# Mutational analysis of a minibinder against a BppU N-terminal domain-containing protein

The target was a BppU N-terminal domain-containing protein from Flavobacterium.

Target sequence: MGTNKTTLDTLYLVKNSSKKVEIEIAIGDTGQTSLLNMTLDETKIVENHAGNLEKMPILENNLLNGKKLKIVATVTDTSRETNVTYLNIKISGGFLTRTYPLYKMVSEEGDSADYYCQIEFYNPSEK

Starting binder sequence: NFTAQSVIDFRQAMRDFKDVIQALRRRIRGAGGRDRELLKQMLRELLAGRVAAIAEYRRRKAQ

Structure prediction before any mutation:
Amino acid sequence: MGTNKTTLDTLYLVKNSSKKVEIEIAIGDTGQTSLLNMTLDETKIVENHAGNLEKMPILENNLLNGKKLKIVATVTDTSRETNVTYLNIKISGGFLTRTYPLYKMVSEEGDSADYYCQIEFYNPSEK
Amino acid sequence: NFTAQSVIDFRQAMRDFKDVIQALRRRIRGAGGRDRELLKQMLRELLAGRVAAIAEYRRRKAQ
């Protein structure tokens, strides 16, 4: 089902490995439009992306400790078929695959939800 | 299918879990307040992930 909120502030565990951490985002549903921006620290890695974000690499595990991934997205309900916007973030390639399902109910056609997510990469084995 | 490599991979994964769990417990001992609570939550998830990994290995071995 997901969590009824539009903000996320959490950690993602990474390891001492050259394997890449990857992200995939499902956003909105039929009758909804979306716009997504993503930065890693100060670097824009996705700008003004519409629709779902297909799986893409972020960076190698061993380069991520202490870095913050910020995801800012707006989902607009353009039909009356659904009352729910959602943002489902999936991150893999670290210690675990994690899914962060968020949602917000909307009441009127044209309503939108603004999502603000920050995920800090954390390597507990780093000094 | 299930092979000698599957056993090797599983053993490496268990060593990795052991190492990261030990490191995380150390960080929790040195943390306080909200940081400590967040790290404890991460530890719970990591331990659950390890249990799931063991269960998956057993399932594959039994096939």
């Amino acid at each position: 089902m997901g969590t009824n909120k539009t903000t996320l502030d959490t950690l993602y565990l990474v390891k001492n490995s050259s394997k890449k951490v990857e992200i995939e985002i499902a956003i909105g549903d039929t009758g909804q439009t979306s716009l997504l921006n993503m930065t890693l620290d100060e670097t824009k890695i996705v700008e003004n992306h519409a629709g779902n974000l297909e799986k893409m690499p972020i960076l190698e595990n061993n380069l991520l400790n202490g870095k913050k991934l910020k995801i800012v997205a707006t989902v607009t309900d353009t039909s009356r078929e659904t009352n729910v916007t959602y943002l489902n973030i999936k991150i893999s390639g670290g210690f675990l695959t994690r899914t962060y399902p968020l949602y917000k109910m909307v009441s009127e056609e044209g309503d939108s939800a603004d999502y603000y997510c920050q995920i800090e990469f954390y390597n507990p084995s780093e000094k | 299918n299930f092979t000698a490599q599957s056993v090797i991979d599983f053993r490496q994964a268990m060593r990795d879990f052991k190492d990261v769990i030990q490191a995380l417990r150390r960080r929790i001992r040195g943390a306080g307040g909200r940081d400590r609570e967040l790290l404890k939550q991460m530890l719970r998830e990591l331990l659950a992930g390890r249990v799931a990994a063991i269960a998956e290995y057993r399932r594959r071995k039994a096939q």

All structures and binding outcomes described here were predicted by computation, and none was measured.

## 1. Variant L39R

The L39R mutation, in helix 2 of the binder, weakened predicted affinity relative to the starting design. The leucine had rested against the target's Y122, whereas the arginine variant could not be placed on the target with confidence. A charged group was probably ill suited to this nonpolar contact, although no reliable structure was available to show it. The starting design remained the current lead.

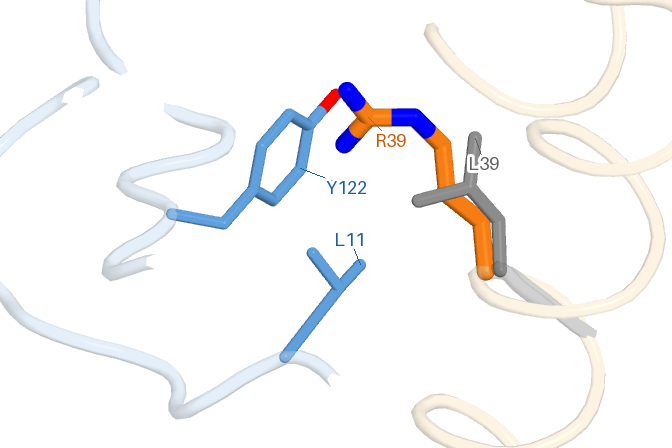
L39R overlaid on the earlier design's pose, with the old side chain in gray, the new one in orange, and target residues L11 and Y122 in blue. Here and below, any dashes link polar atoms that lie close in one sampled model; the description keeps to bonds found in a majority of the models.

## 2. Variant D35M

The prediction was that D35M, also in helix 2, strengthened binding greatly. The aspartate had made no consistent contact with the target, and the methionine only grazed L11 on a target strand. Elsewhere, the binder's R27 lost its hydrogen bond to the target's Y122. These contacts hardly accounted for so large a gain, which may have come from removing a negative charge beside a hydrophobic patch. This variant became the current lead.

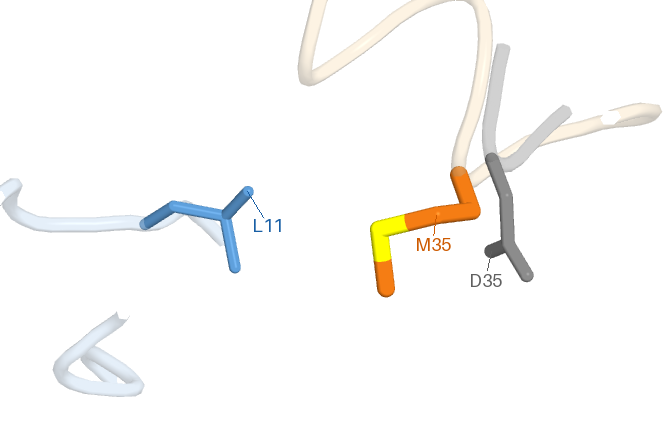
D35M shown with target residue L11.

## 3. Variant L46K

When L46K was assessed, the binder fell far short of the current lead in predicted binding. This helix 2 leucine had nestled among the target's strand residue L13 and loop residues F95 and L96. With lysine, no dependable binding arrangement emerged. The likely reason was that three hydrophobic neighbours offered nothing to compensate for burying a charge. The mutation was discarded.

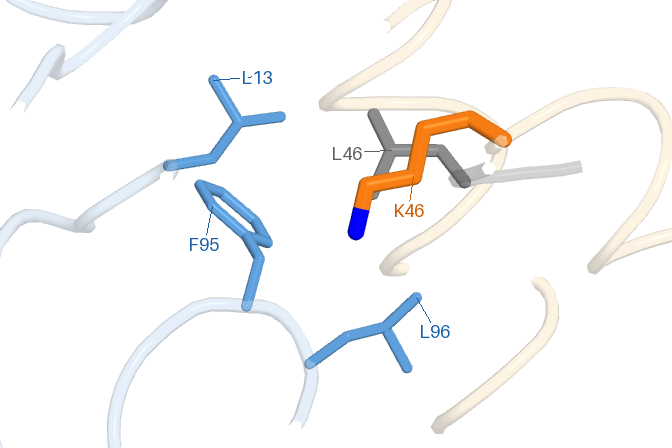
L46K shown with target residues L13, F95 and L96.

## 4. Variant A23S and R27E

According to the prediction, the variant carrying A23S and R27E in helix 1 bound far worse than the current lead. The binder's A23 had touched P124 and S125 in a target loop, and serine kept only P124. R27 had lain against P124 and hydrogen-bonded to the target backbone at P124 and E126, whereas glutamate merely brushed Y122 and K127. The binder's L24 also lost touch with P124.

A carboxylate cannot donate hydrogen bonds as arginine does, and it makes a poor partner for a proline ring. Both mutations may nevertheless have loosened the hold on this loop, and neither was retained.

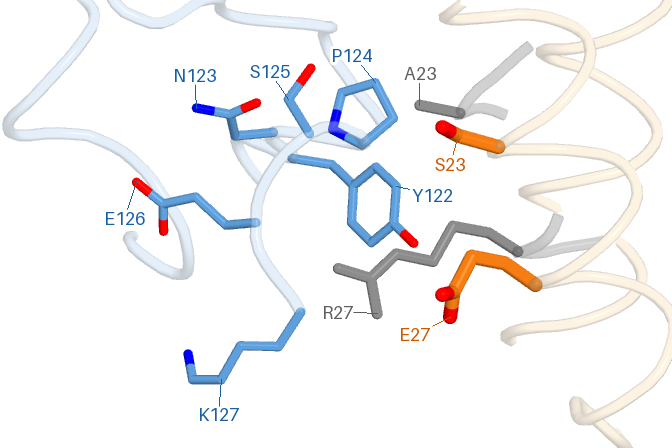
R27E and A23S shown with target residues Y122, N123, P124, S125, E126 and K127.

## 5. Variant L39F

With L39F in place, predicted binding fell below that of the current lead. Phenylalanine met the same target residues as the leucine it replaced, L11 and Y122, and the binder's R27 even regained its hydrogen bond to Y122. The contacts therefore did not explain the decline. Taken with L39R, the result suggested that this site suited the size and shape of leucine as well as its hydrophobicity. Leucine was kept.

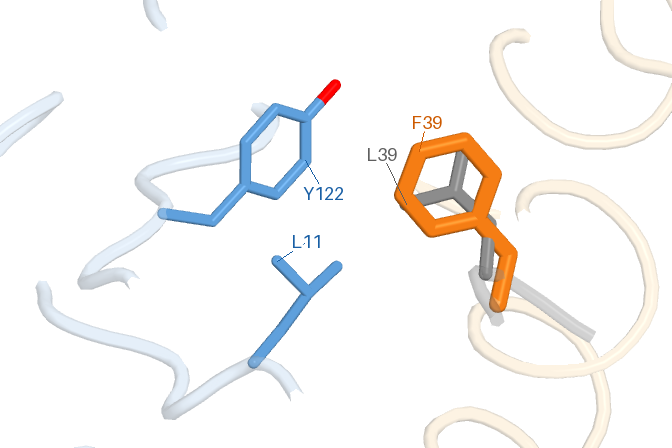
L39F shown with target residues L11 and Y122.

## 6. Variant E37R and L46V

For the variant combining E37R and L46V in helix 2, the computed verdict was an improved binder. Neither residue at position 37 engaged the target consistently. At position 46, leucine had reached the target's L13, F95 and L96, while the shorter valine touched only F95. In helix 1, L24 gained a contact with the target's L13, and V20 lost one with P124.

Valine may have allowed the helices to settle differently while keeping the site nonpolar, but the charge reversal at position 37 could also have contributed. Both mutations were carried forward in the current lead.

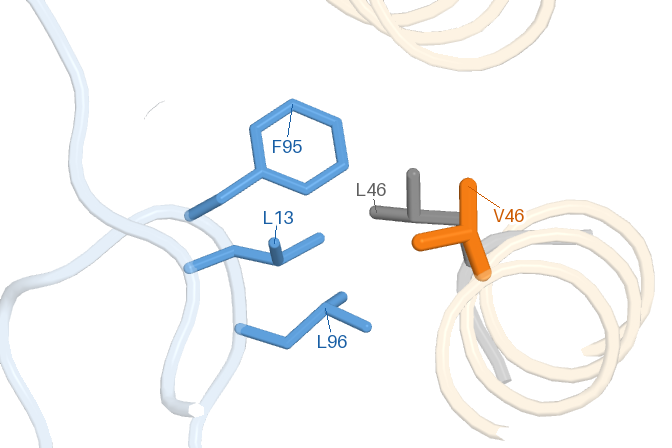
L46V shown with target residues L13, F95 and L96.

## 7. Variant M42A

The M42A mutation improved predicted affinity over the current lead. From helix 2, methionine had spanned the target's strand residues L11 and L13, and alanine retained only L13. The binder's L38 also lost its contact with the target's T10. Since the design improved while shedding contacts, one inference was that methionine had crowded the interface and that a small residue let the helix sit more comfortably on the strand. M42A joined the current lead.

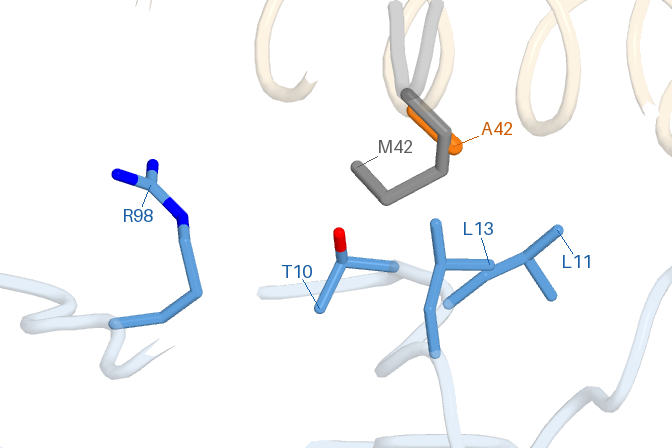
M42A shown with target residues T10, L11, L13 and R98.

## 8. Variant L38I and V46M

Together, L38I and V46M in helix 2 were expected to weaken binding severely. Isoleucine preserved the leucine's contacts with the target's D9 and L11 and added T10, while methionine reached beyond F95 to L13 and L96. At the same time, the binder's L24 and A42 both parted from the target's L13.

The longer side chain at position 46 may have displaced these neighbours, and a β-branched isoleucine may have fitted position 38 less well. The two effects could not be separated, and the current lead was unchanged.

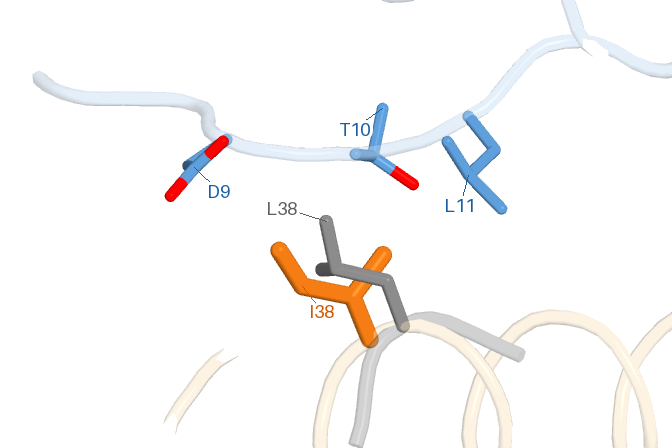
L38I shown with target residues D9, T10 and L11.

## 9. Variant A23F and L38Y

On assessment of A23F with L38Y, the modelled binder underperformed the current lead by a wide margin. A23 in helix 1 had sat against the target's P124, and L38 in helix 2 against D9 and L11. With both replaced by aromatic residues, the prediction yielded no trustworthy complex. Excess bulk at either site was a plausible cause, and both mutations were dropped.

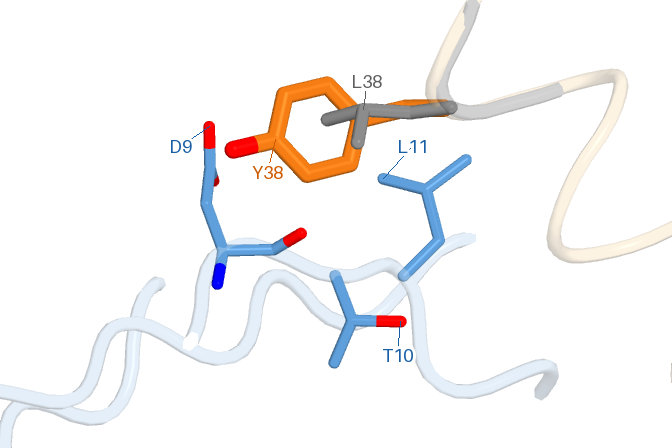
L38Y overlaid on the earlier design's pose, with target residues D9, T10 and L11.

## 10. Variant K40E

According to the prediction, the K40E variant bound about as well as the current lead. Neither lysine nor glutamate at this helix 2 position formed a lasting contact with the target, which probably explained why even a reversal of charge mattered so little. The mutation was not adopted.

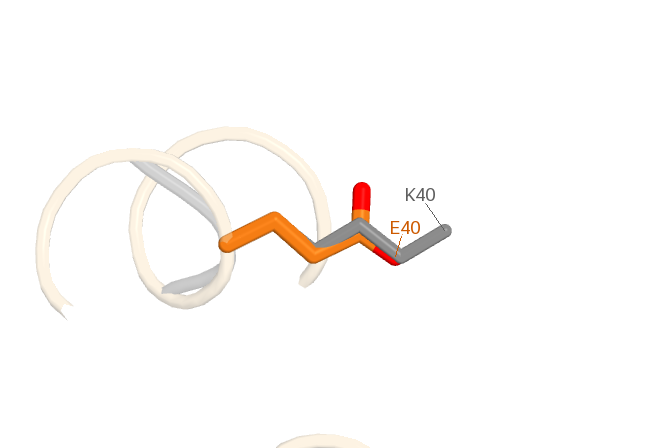
K40E, with no target residue close enough to be drawn.

## 11. Variant Q22A and A42S

With Q22A and A42S in place, computed binding stayed roughly level. Position 22 in helix 1 had no regular target partner before or after, and serine at position 42 maintained the alanine's contact with the target's L13. Alongside M42A, this suggested that small size mattered more at position 42 than strict hydrophobicity. The current lead kept Q22 and A42.

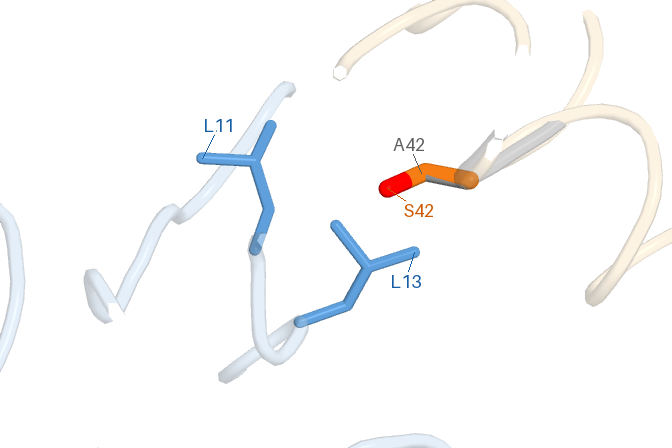
A42S shown with target residues L11 and L13.

## 12. Variant A23L

For the A23L variant, the predicted verdict was a binder comparable to the current lead. Leucine extended the alanine's contact with the target's P124 to include S125, and the binder's Q41 gained a hydrogen bond to the target's T10. However, L24 and R27 in helix 1 no longer pressed against P124. Position 23 could apparently accommodate a larger aliphatic residue, with the gains and losses perhaps cancelling. Alanine was retained.

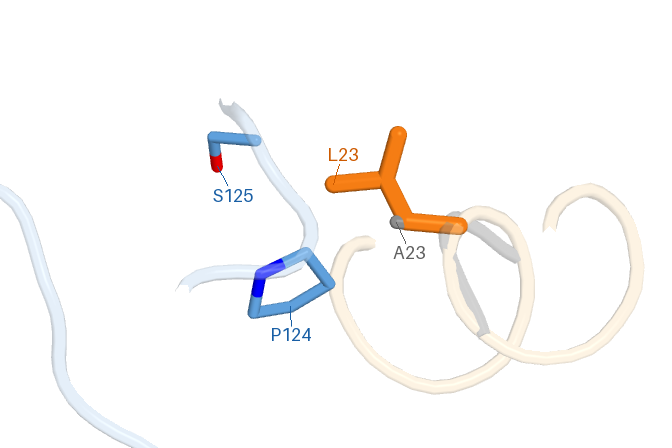
A23L shown with target residues P124 and S125.

## 13. Variant R34K

The R34K mutation left predicted affinity essentially as it was. Arginine at this helix 2 position had formed a salt bridge with the target's strand residue D9, and lysine preserved it, although the binder's L38 lost its own contact with D9. Either positive side chain thus appeared able to complement the aspartate. The current lead kept arginine.

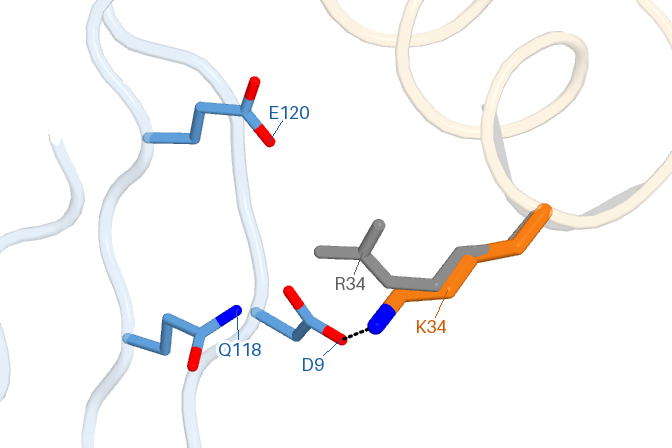
R34K shown with target residues D9, Q118 and E120.

## 14. Variant Q22R and A55R

The expectation from modelling was that Q22R and A55R left binding about unchanged. These positions, in helices 1 and 2 respectively, made no persistent contact with the target in either form. The added positive charges seemingly found no partner, and neither mutation was carried forward.

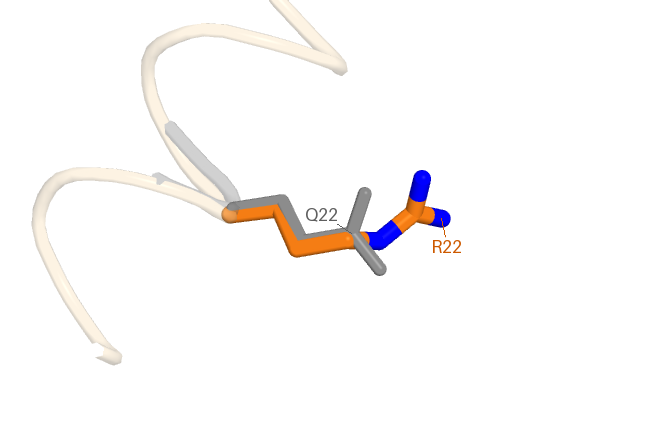
Q22R, with no target residue near enough to be shown.

## 15. Variant R27I

When R27I was assessed, the binder was predicted to perform much like the current lead. Isoleucine in helix 1 lay against the target's Y122 and P124, as arginine had, but gave up the hydrogen bonds to the backbone of P124 and E126. Those bonds therefore seemed dispensable provided that the two rings stayed covered, something glutamate had not achieved in variant 4. Arginine was retained.

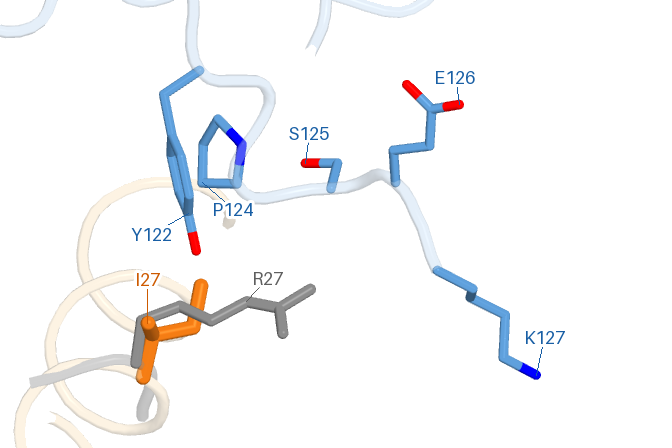
R27I shown with target residues Y122, P124, S125, E126 and K127.

## 16. Variant D16E

According to the prediction, the D16E variant bound much as the current lead did. Aspartate in helix 1 had leaned on the target's F95, whereas the longer glutamate only skimmed it. Contact between an acidic side chain and this hydrophobic ring probably contributed little in either case. The mutation was not kept.

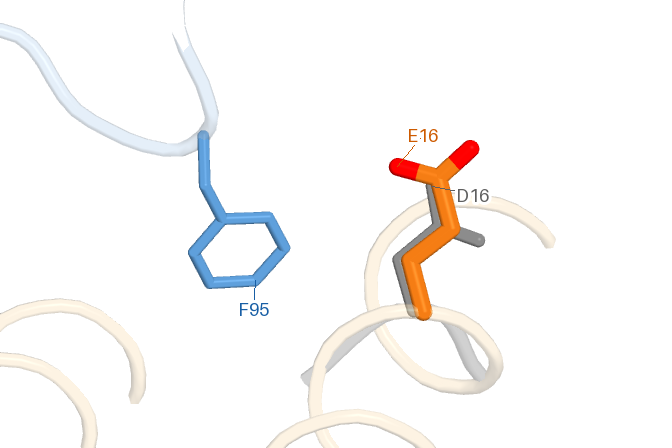
D16E shown with target residue F95.

## The final design and the preferences of the target

The best design overall was variant 7, which carried D35M, E37R, M42A and L46V. It ranked far above the starting design in predicted binding, and its interface was modelled with confidence.

Final binder sequence: NFTAQSVIDFRQAMRDFKDVIQALRRRIRGAGGRMRRLLKQALREVLAGRVAAIAEYRRRKAQ

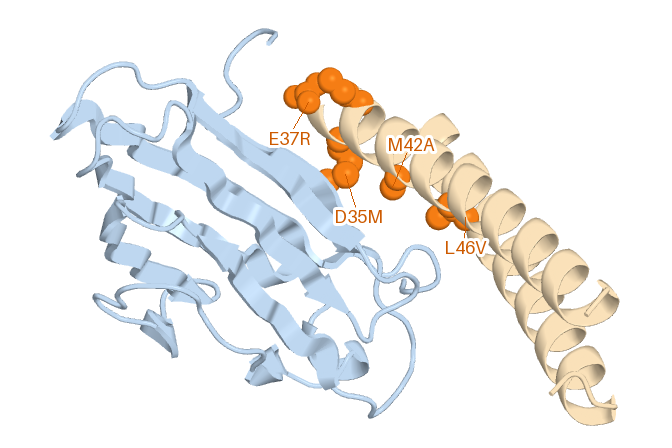
The whole final complex, with the target in pale blue, the binder in pale orange, and the side chains that differ from the start as orange spheres.

The predictions favored a largely nonpolar binder face spread over two helices. In helix 1, F17 and V20 covered the target's F95, with F17 also reaching L96. A23, L24 and R27 gathered around the target's P124, and L24 extended to L13. In helix 2, L38, L39, A42 and V46 lay across the target's L11, Y122, L13 and F95. Salt bridges from the binder's R34 and E45 to the target's D9 and R98, respectively, accompanied this core. F17, V20, L24 and E45 were never mutated, so their roles rested on modelled contacts alone.

Within this face, the predictions favored fit over bulk: leucine at positions 38 and 39, alanine or serine at 42, and valine at 46, although the evidence for L38 and V46 came from paired mutations. Methionine in place of aspartate at position 35 gave the largest predicted gain. Position 23 accepted alanine or leucine, position 27 arginine or isoleucine, and position 34 arginine or lysine, while the mutations at 22, 40 and 55 made little difference.

The predictions disfavored charge near the hydrophobic patch, as with D35, R39 and K46 in the binder, and they disfavored the larger F39 and M42. They also argued strongly against S23 with E27, I38 with M46, and F23 with Y38, without establishing which member of each pair was responsible.